# Mutating a nanobody against a bacterial PE family protein

The surface this nanobody covers on its target, a bacterial PE family protein, consists of an exposed strand, the loops at either end, and the face of a neighbouring helix.

Target sequence: MFKIEGLEELQQELEEASNAMKGLDGTLGTVSFNPSDPASIEAAIAEFNRLIDERLGMYARNTLVAPLVDQMKEQYRAAILEQAAGARLKGDNG

Starting nanobody: EVQLVESGGGLVQAGGSLRLSCVASGIIVEDHDMAWYRQPPGNERDWVATIEPIAILYADSVKGRFTVSRDNAKNTLYLQMNSLEPEDTATYYCWDENDRIWGQGTLVTVSS

Folding the sequences together gives this model.
């Protein structure tokens, strides 16, 4: 009976997650947008999601990385929206 | 106390280049979300660029011409401005998103 089979799979997932985090050890990429143009904002959000998938999509089945990818996408969507809102409110972007 | 001090502003002809510096104290620039804003004369403060741990965001108006970077050894944020145009004339401010602190600003004037 091989009782450590689950341990080997966990070790592999941890190694993959570590490699994924090393892939984030630099700028994922750049996006640009016009804070006053909703279409431009939506395009920037979509482009950032694409950049995340380009860098981390190979880890989509990793149970540690997948939730982080979702969280990153939401975090940067919120950041882009906040930047756009702050620009329209005269730098009242607290 | 957190302080941000911008420098490097001045008068430059259209098409020229200029590099702005933002020297920080009281924080480690590498650990914060940092940004550049600018306020054209008689206008509201406009967002220019934000540098975060894994992403750099640019306003469309400066993409391809401006580059944000950090020098962690000097605790300094930079804004490299190339292909400058008269509409880039503004006071440029460094912003620390985490602490919500502005620098004092440095004036950039781009002449025709």

Numbering runs sequentially along each chain, with no antibody scheme. The binder's CDR2 pairs backbone to backbone with the target between Leu28 and Phe33, while binder Trp47 and Thr50 meet Gln83 on the target helix. All the structures and outcomes here are computed from models of the interface, and none is measured.

## Y58V

Binder Tyr58, in CDR2, lies against target Thr30 and Ser32, and its backbone pairs with Val31 and Phe33. With Y58V, predicted binding comes out far stronger than for the starting design, making this the current lead.

Valine keeps the pairing and the Thr30 contact but leaves Ser32. Binder Ile54 gains a backbone hydrogen bond to target Tyr76, while binder Asp60 loses its bond to target Ser40. Valine's preference for strands may steady the paired backbone.

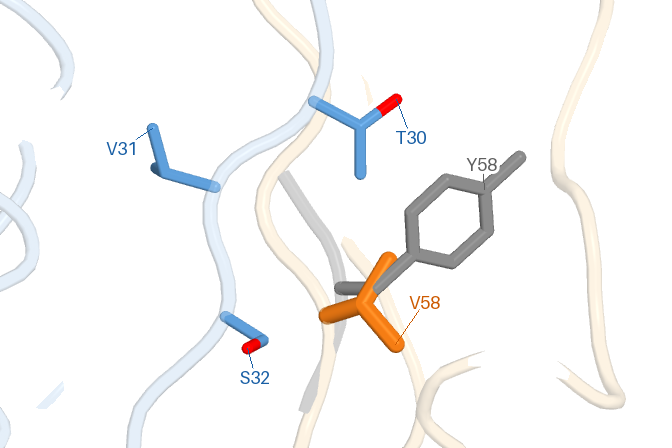
Y58V beside target Thr30, Val31 and Ser32, with the old side chain gray, the new one orange and target residues blue. Throughout, dashed lines are the polar contacts of just the one model drawn; the description keeps to bonds found in a majority of the models.

## I56V

Binder Ile56 rests on target Thr27 and Thr30 and pairs with the backbone of Gly29 and Val31. What happens to modelled binding with I56V is that it stays put, so the lead is unchanged.

Valine gives up Thr27 but preserves the pairing, which probably matters more. Binder Arg45 also picks up a backbone bond with target Gly91.

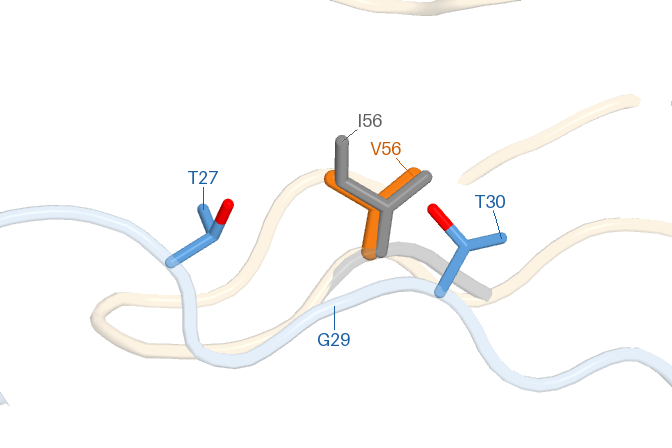
I56V with target Thr27, Gly29 and Thr30.

## L57I

Binder Leu57 reaches between the target's strand and helix, touching Phe33, Ile80 and Gln83. If the binder takes on L57I, its engagement is predicted to be severely impaired, and leucine stays.

Isoleucine touches target Val31 and Phe33 but loses the helix residues. It is similarly hydrophobic, so the likely problem is shape: branching near the backbone seems to suit this gap poorly.

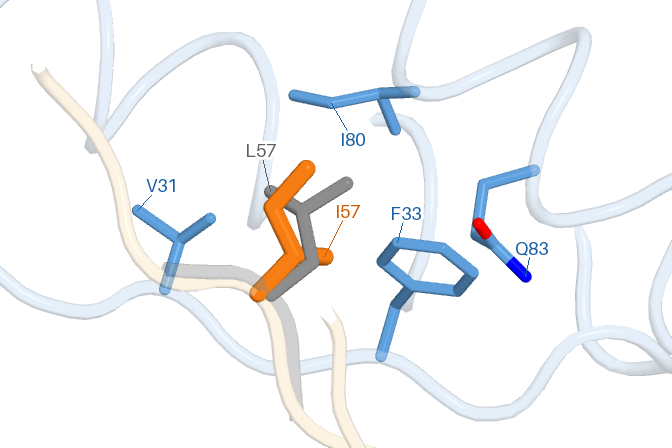
L57I among target Val31, Phe33, Ile80 and Gln83.

## E52K+L57D

This design reverses the charge of binder Glu52, which leans on target Tyr76, and puts an acid where Leu57 meets target Phe33, Ile80 and Gln83. Now, when it comes to E52K+L57D, predicted binding gets much worse. Neither mutation is kept.

The binder cannot be placed reliably, so there are no new contacts to read. Burying a carboxylate is a plausible cause, but the lysine may contribute.

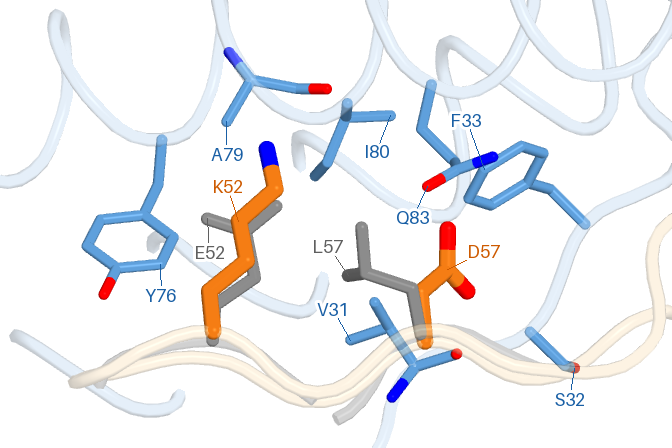
E52K+L57D laid onto the earlier design's pose, near target Phe33, Tyr76, Ile80 and Gln83.

## E97A

In CDR3, binder Glu97 forms a salt bridge with target Lys90 but also sits near the like-charged Glu82. As for E97A, the modelled binder ends up binding about as well as before, and the lead keeps glutamate.

Alanine makes no lasting contact, and binder Tyr37 and Glu44 come away from target Lys90 and Gly91, respectively. Removing an attraction and a repulsion together may roughly cancel out.

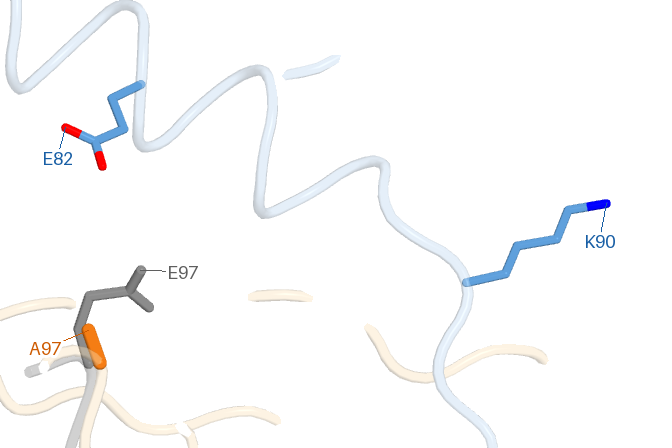
E97A with target Glu82 and Lys90.

## I54A

Binder Ile54, in CDR2, touches target Leu28, Phe48 and Tyr76, and its backbone bonds to Leu28 and Tyr76. With I54A, computed binding comes out about equal to the current lead, which stands.

Alanine still pairs with Leu28 and touches Tyr76, and its backbone now bonds to target Thr27. The larger side chain appears dispensable.

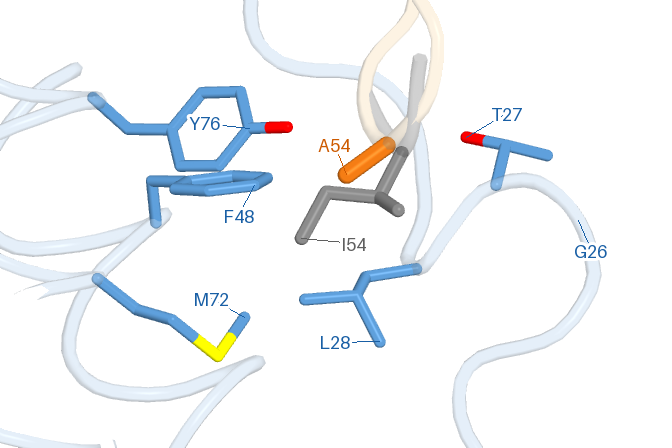
I54A near target Thr27, Leu28, Phe48 and Tyr76.

## I56F

An aromatic ring replaces binder Ile56 where it lies over target Thr27 and Thr30. What happens to predicted binding with I56F is that it hardly moves, so isoleucine remains.

Phenylalanine keeps the same contacts, and hydrogen bonds appear from binder Ile54 to target Thr27 and binder Asp60 to target Ser40. Since valine also fits, this side of the strand seems forgiving about size.

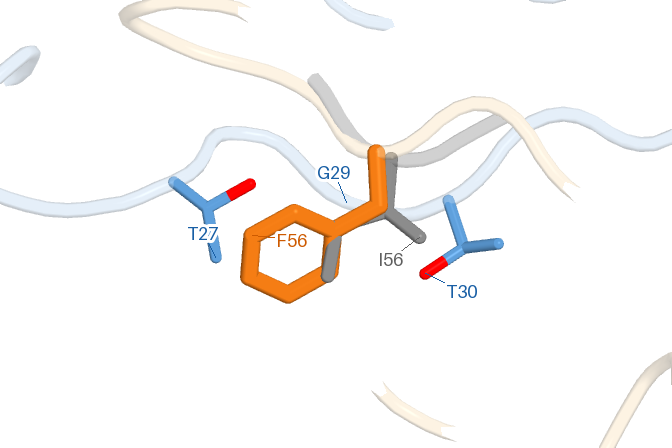
I56F beside target Thr27, Gly29 and Thr30.

## E52D

This mutation shortens binder Glu52, which rests against target Tyr76, while keeping its charge. If the binder takes on E52D, its engagement is expected to be impaired, and the design is set aside.

Aspartate gains a hydrogen bond to Tyr76, but binder Ile54 loses its own bond to that residue and its packing against target Leu28. The shorter acid may pull the CDR2 turn out of position.

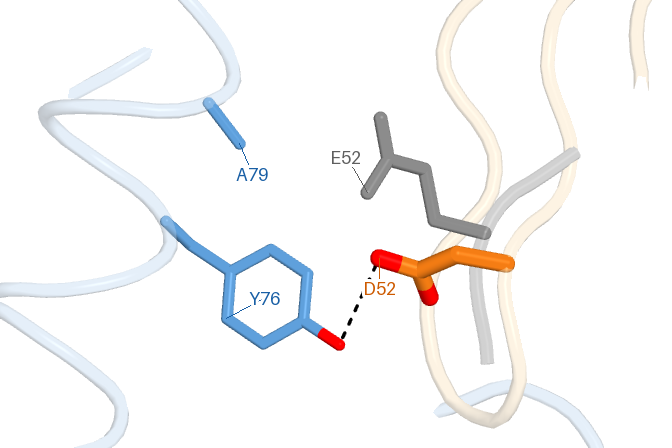
E52D with target Tyr76 and Ala79.

## T50Y

Binder Thr50, at the start of CDR2, hydrogen bonds to target Gln83. Now, when it comes to T50Y, modelled binding gets far worse, so threonine stays.

Tyrosine both bonds to Gln83 and presses against it, but binder Trp47 loses its packing there. The large ring probably crowds its neighbour.

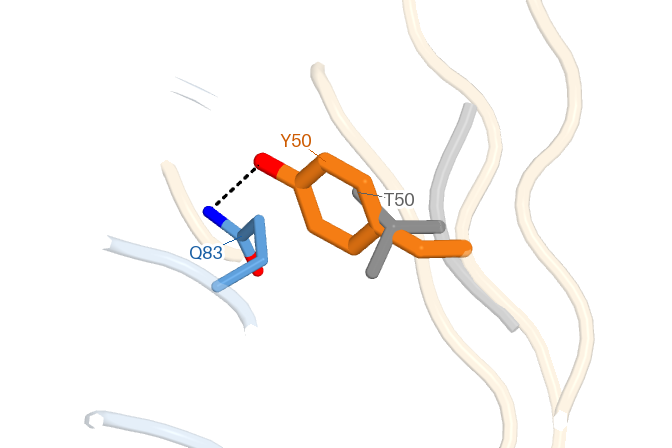
T50Y next to target Gln83.

## T50L

Leucine removes the hydroxyl from binder Thr50, the hydrogen-bond partner of target Gln83. As for T50L, the binder ends up binding worse in the prediction, and the lead is unchanged.

Leucine touches Gln83 without bonding to it. Together with tyrosine, this suggests the site suits something both small and polar.

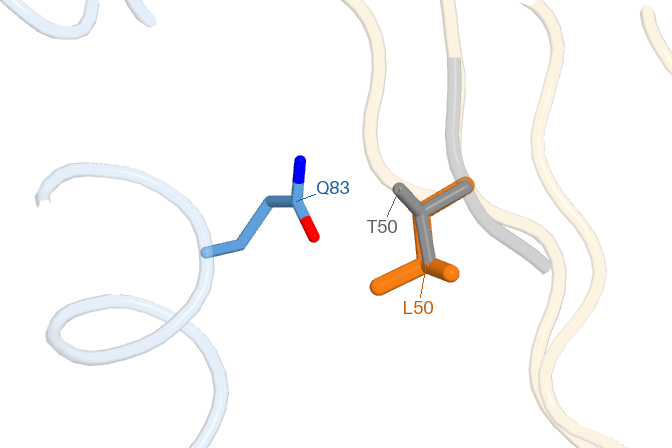
T50L next to target Gln83.

## P53S+L57F

Binder Pro53 only grazes target Gly26, Thr27 and Tyr76, whereas Leu57 sits against target Phe33, Ile80 and Gln83. With P53S+L57F, predicted binding comes out stronger than for the current lead, and both mutations are carried forward.

Serine just brushes Tyr76, while phenylalanine keeps leucine's partners and adds target Val31 and Ala79. Binder Asp60 regains its bond to target Ser40, and binder Ile54 loses its bond to Tyr76. Fuller packing between strand and helix is a plausible reason, though this design cannot separate the two mutations.

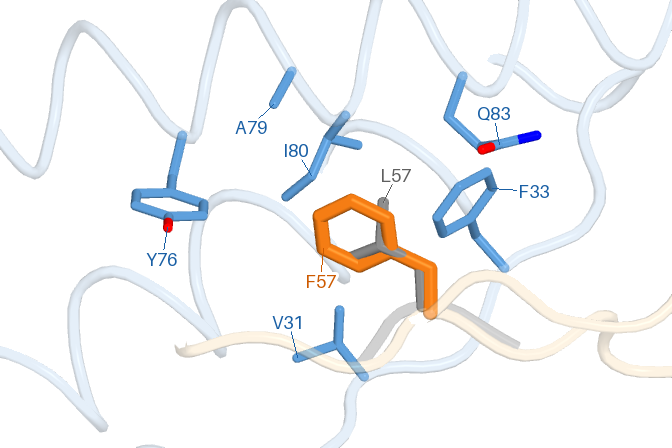
L57F among target Val31, Phe33, Ala79, Ile80 and Gln83.

## T50K+F57H

Binder Thr50 bonds to and touches target Gln83, and Phe57 fills the pocket lined by target Val31, Phe33, Ala79, Ile80 and Gln83. What happens to computed binding with T50K+F57H is that it drops sharply. The pair is discarded.

No dependable binding arrangement emerges. A long, charged lysine could crowd the helix, and a polar ring could suit the pocket poorly, but their shares are unknown.

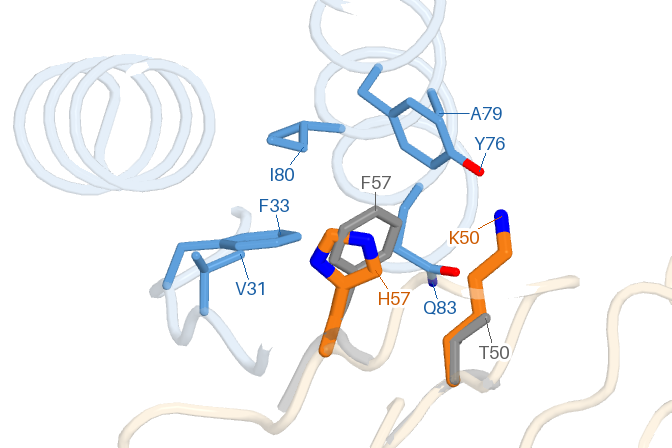
T50K+F57H laid onto the earlier design's pose, near target Val31, Phe33, Ile80 and Gln83.

## I54G

In the current lead, binder Ile54 touches target Leu28 and Tyr76 and pairs with the Leu28 backbone. If the binder takes on I54G, its engagement is predicted to be enhanced, and this design becomes the lead.

Glycine keeps only the pairing. The backbone of binder Ser53 gains a bond to target Tyr76, while binder Val58 comes off target Thr30. Glycine may let the turn settle more comfortably, although alanine's neutral result in an earlier lead argues against size alone.

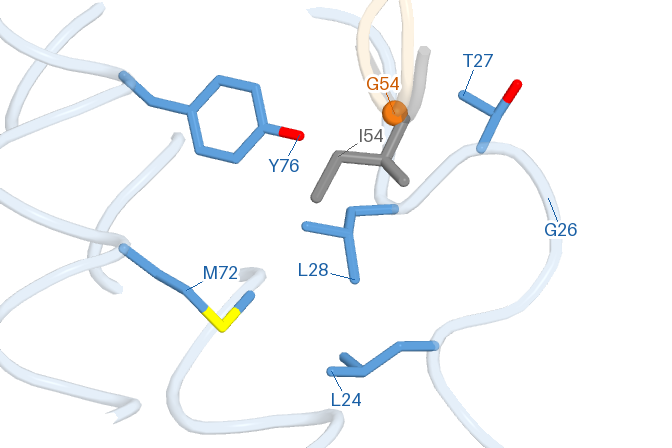
I54G near target Leu24, Thr27, Leu28 and Tyr76.

## G54R

Binder Gly54 meets the target only through its backbone bond with Leu28. Now, when it comes to G54R, predicted binding stays where it was, and glycine is retained.

Arginine keeps that bond, lies along target Leu24 and Leu28, and hydrogen bonds to the Leu24 backbone. Binder Ser53 loses its bond to target Tyr76, so gains and losses may balance. There is evidently room for a long side chain in the model.

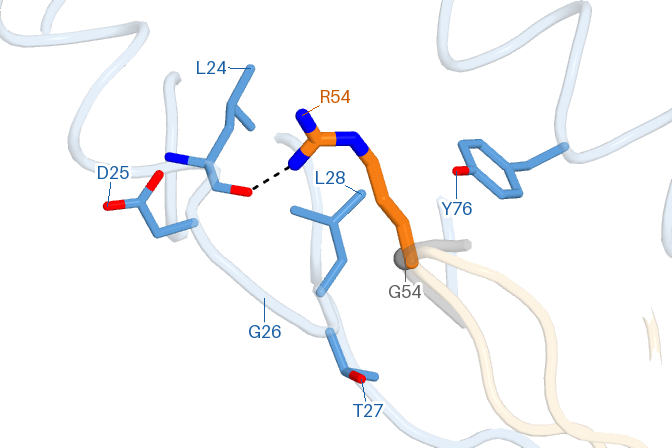
G54R near target Leu24, Asp25, Leu28 and Tyr76.

## F57M

A flexible chain replaces the ring of binder Phe57, which touches target Val31, Phe33, Ala79, Ile80 and Gln83. As for F57M, the modelled binder ends up binding worse, so phenylalanine stays.

Methionine loses Val31 and Ala79, and binder Asp60 loses its bond to target Ser40. Binder Val58 gains contact with target Thr30 and Ser32, apparently too little to offset a less completely filled pocket.

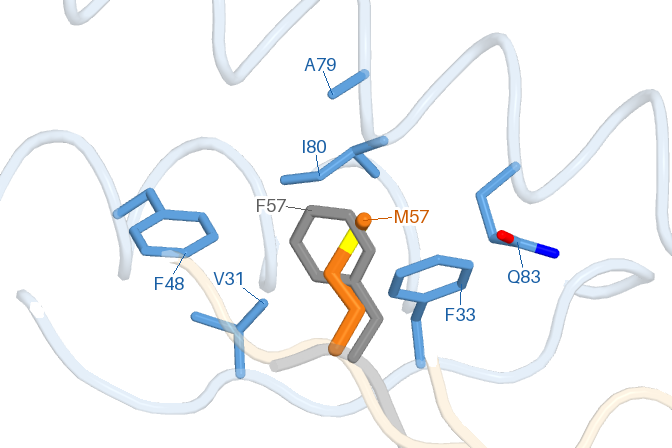
F57M among target Val31, Phe33, Ala79, Ile80 and Gln83.

## F57D

Here an acid replaces binder Phe57 in the same pocket between target Phe33 and Ile80. With F57D, predicted binding comes out far weaker than for the current lead, which stands.

The model finds no convincing placement for the binder. This time aspartate is the only change, and the likely cost is lost packing plus stripping water from a charge in nonpolar surroundings.

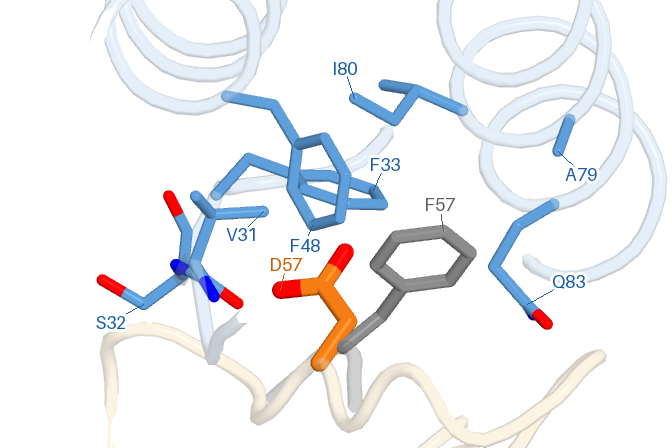
F57D laid onto the earlier design's pose, near target Val31, Phe33, Ala79 and Ile80.

## F57L+V58Y

This design restores the starting residues at binder Phe57, in the pocket, and Val58, paired with target Val31 and Phe33. What happens to modelled binding with F57L+V58Y is that it goes down. Neither reversion is kept.

Leucine reaches only target Phe33 and Gln83. Tyrosine keeps the pairing and touches target Thr30, and binder Gly54 adds a backbone bond with target Gly29. Poorer pocket filling and a less favorable strand residue could both contribute.

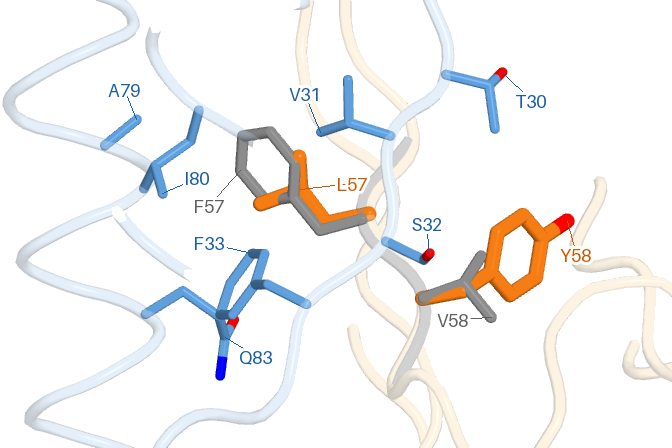
F57L+V58Y with target Thr30, Val31, Phe33, Ile80 and Gln83.

## E97D

This mutation shortens binder Glu97, the salt-bridge partner of target Lys90. If the binder takes on E97D, its engagement is expected to be preserved, and the lead stays as it is.

Aspartate holds no persistent contact with the target. As with alanine, the salt bridge seems to offer little net benefit.

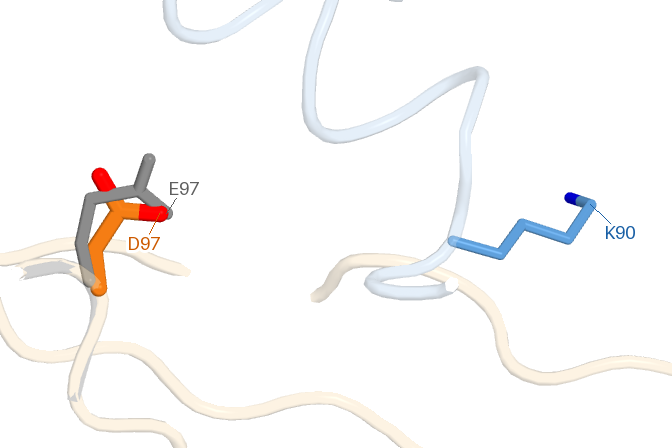
E97D with target Lys90.

## The final design

The best design overall is P53S+I54G+L57F+Y58V. It is predicted to bind far better than the start, with a confidently modelled interface.

Final sequence: EVQLVESGGGLVQAGGSLRLSCVASGIIVEDHDMAWYRQPPGNERDWVATIESGAIFVADSVKGRFTVSRDNAKNTLYLQMNSLEPEDTATYYCWDENDRIWGQGTLVTVSS

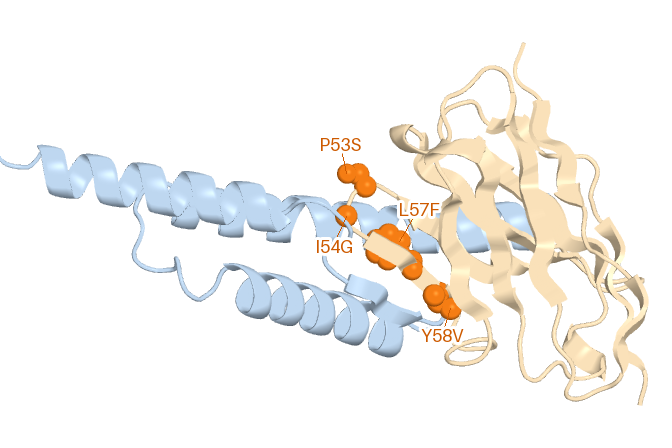
The whole final complex, with the target pale blue, the binder pale orange and side chains that differ from the start as orange spheres.

## What this target wants from a binder

The predictions favor a CDR2 that pairs with the target strand through the backbone of binder positions 54, 56 and 58, with a large hydrophobic side chain at 57 filling the gap between strand and helix. Phenylalanine there features in the best designs. They also favor valine over tyrosine at 58, small polar threonine at 50 facing target Gln83, and glutamate over aspartate at 52. Binder framework residues Trp47 and Asp60 make extensive contacts, though neither is mutated here.

There is more freedom at binder position 54, where glycine is preferred to isoleucine and arginine does about as well as glycine. Position 56 accepts valine, isoleucine or phenylalanine, and the salt bridge from 97 looks optional. For predicted binding, the things to avoid are aspartate, isoleucine or methionine at 57 and bulky side chains at 50.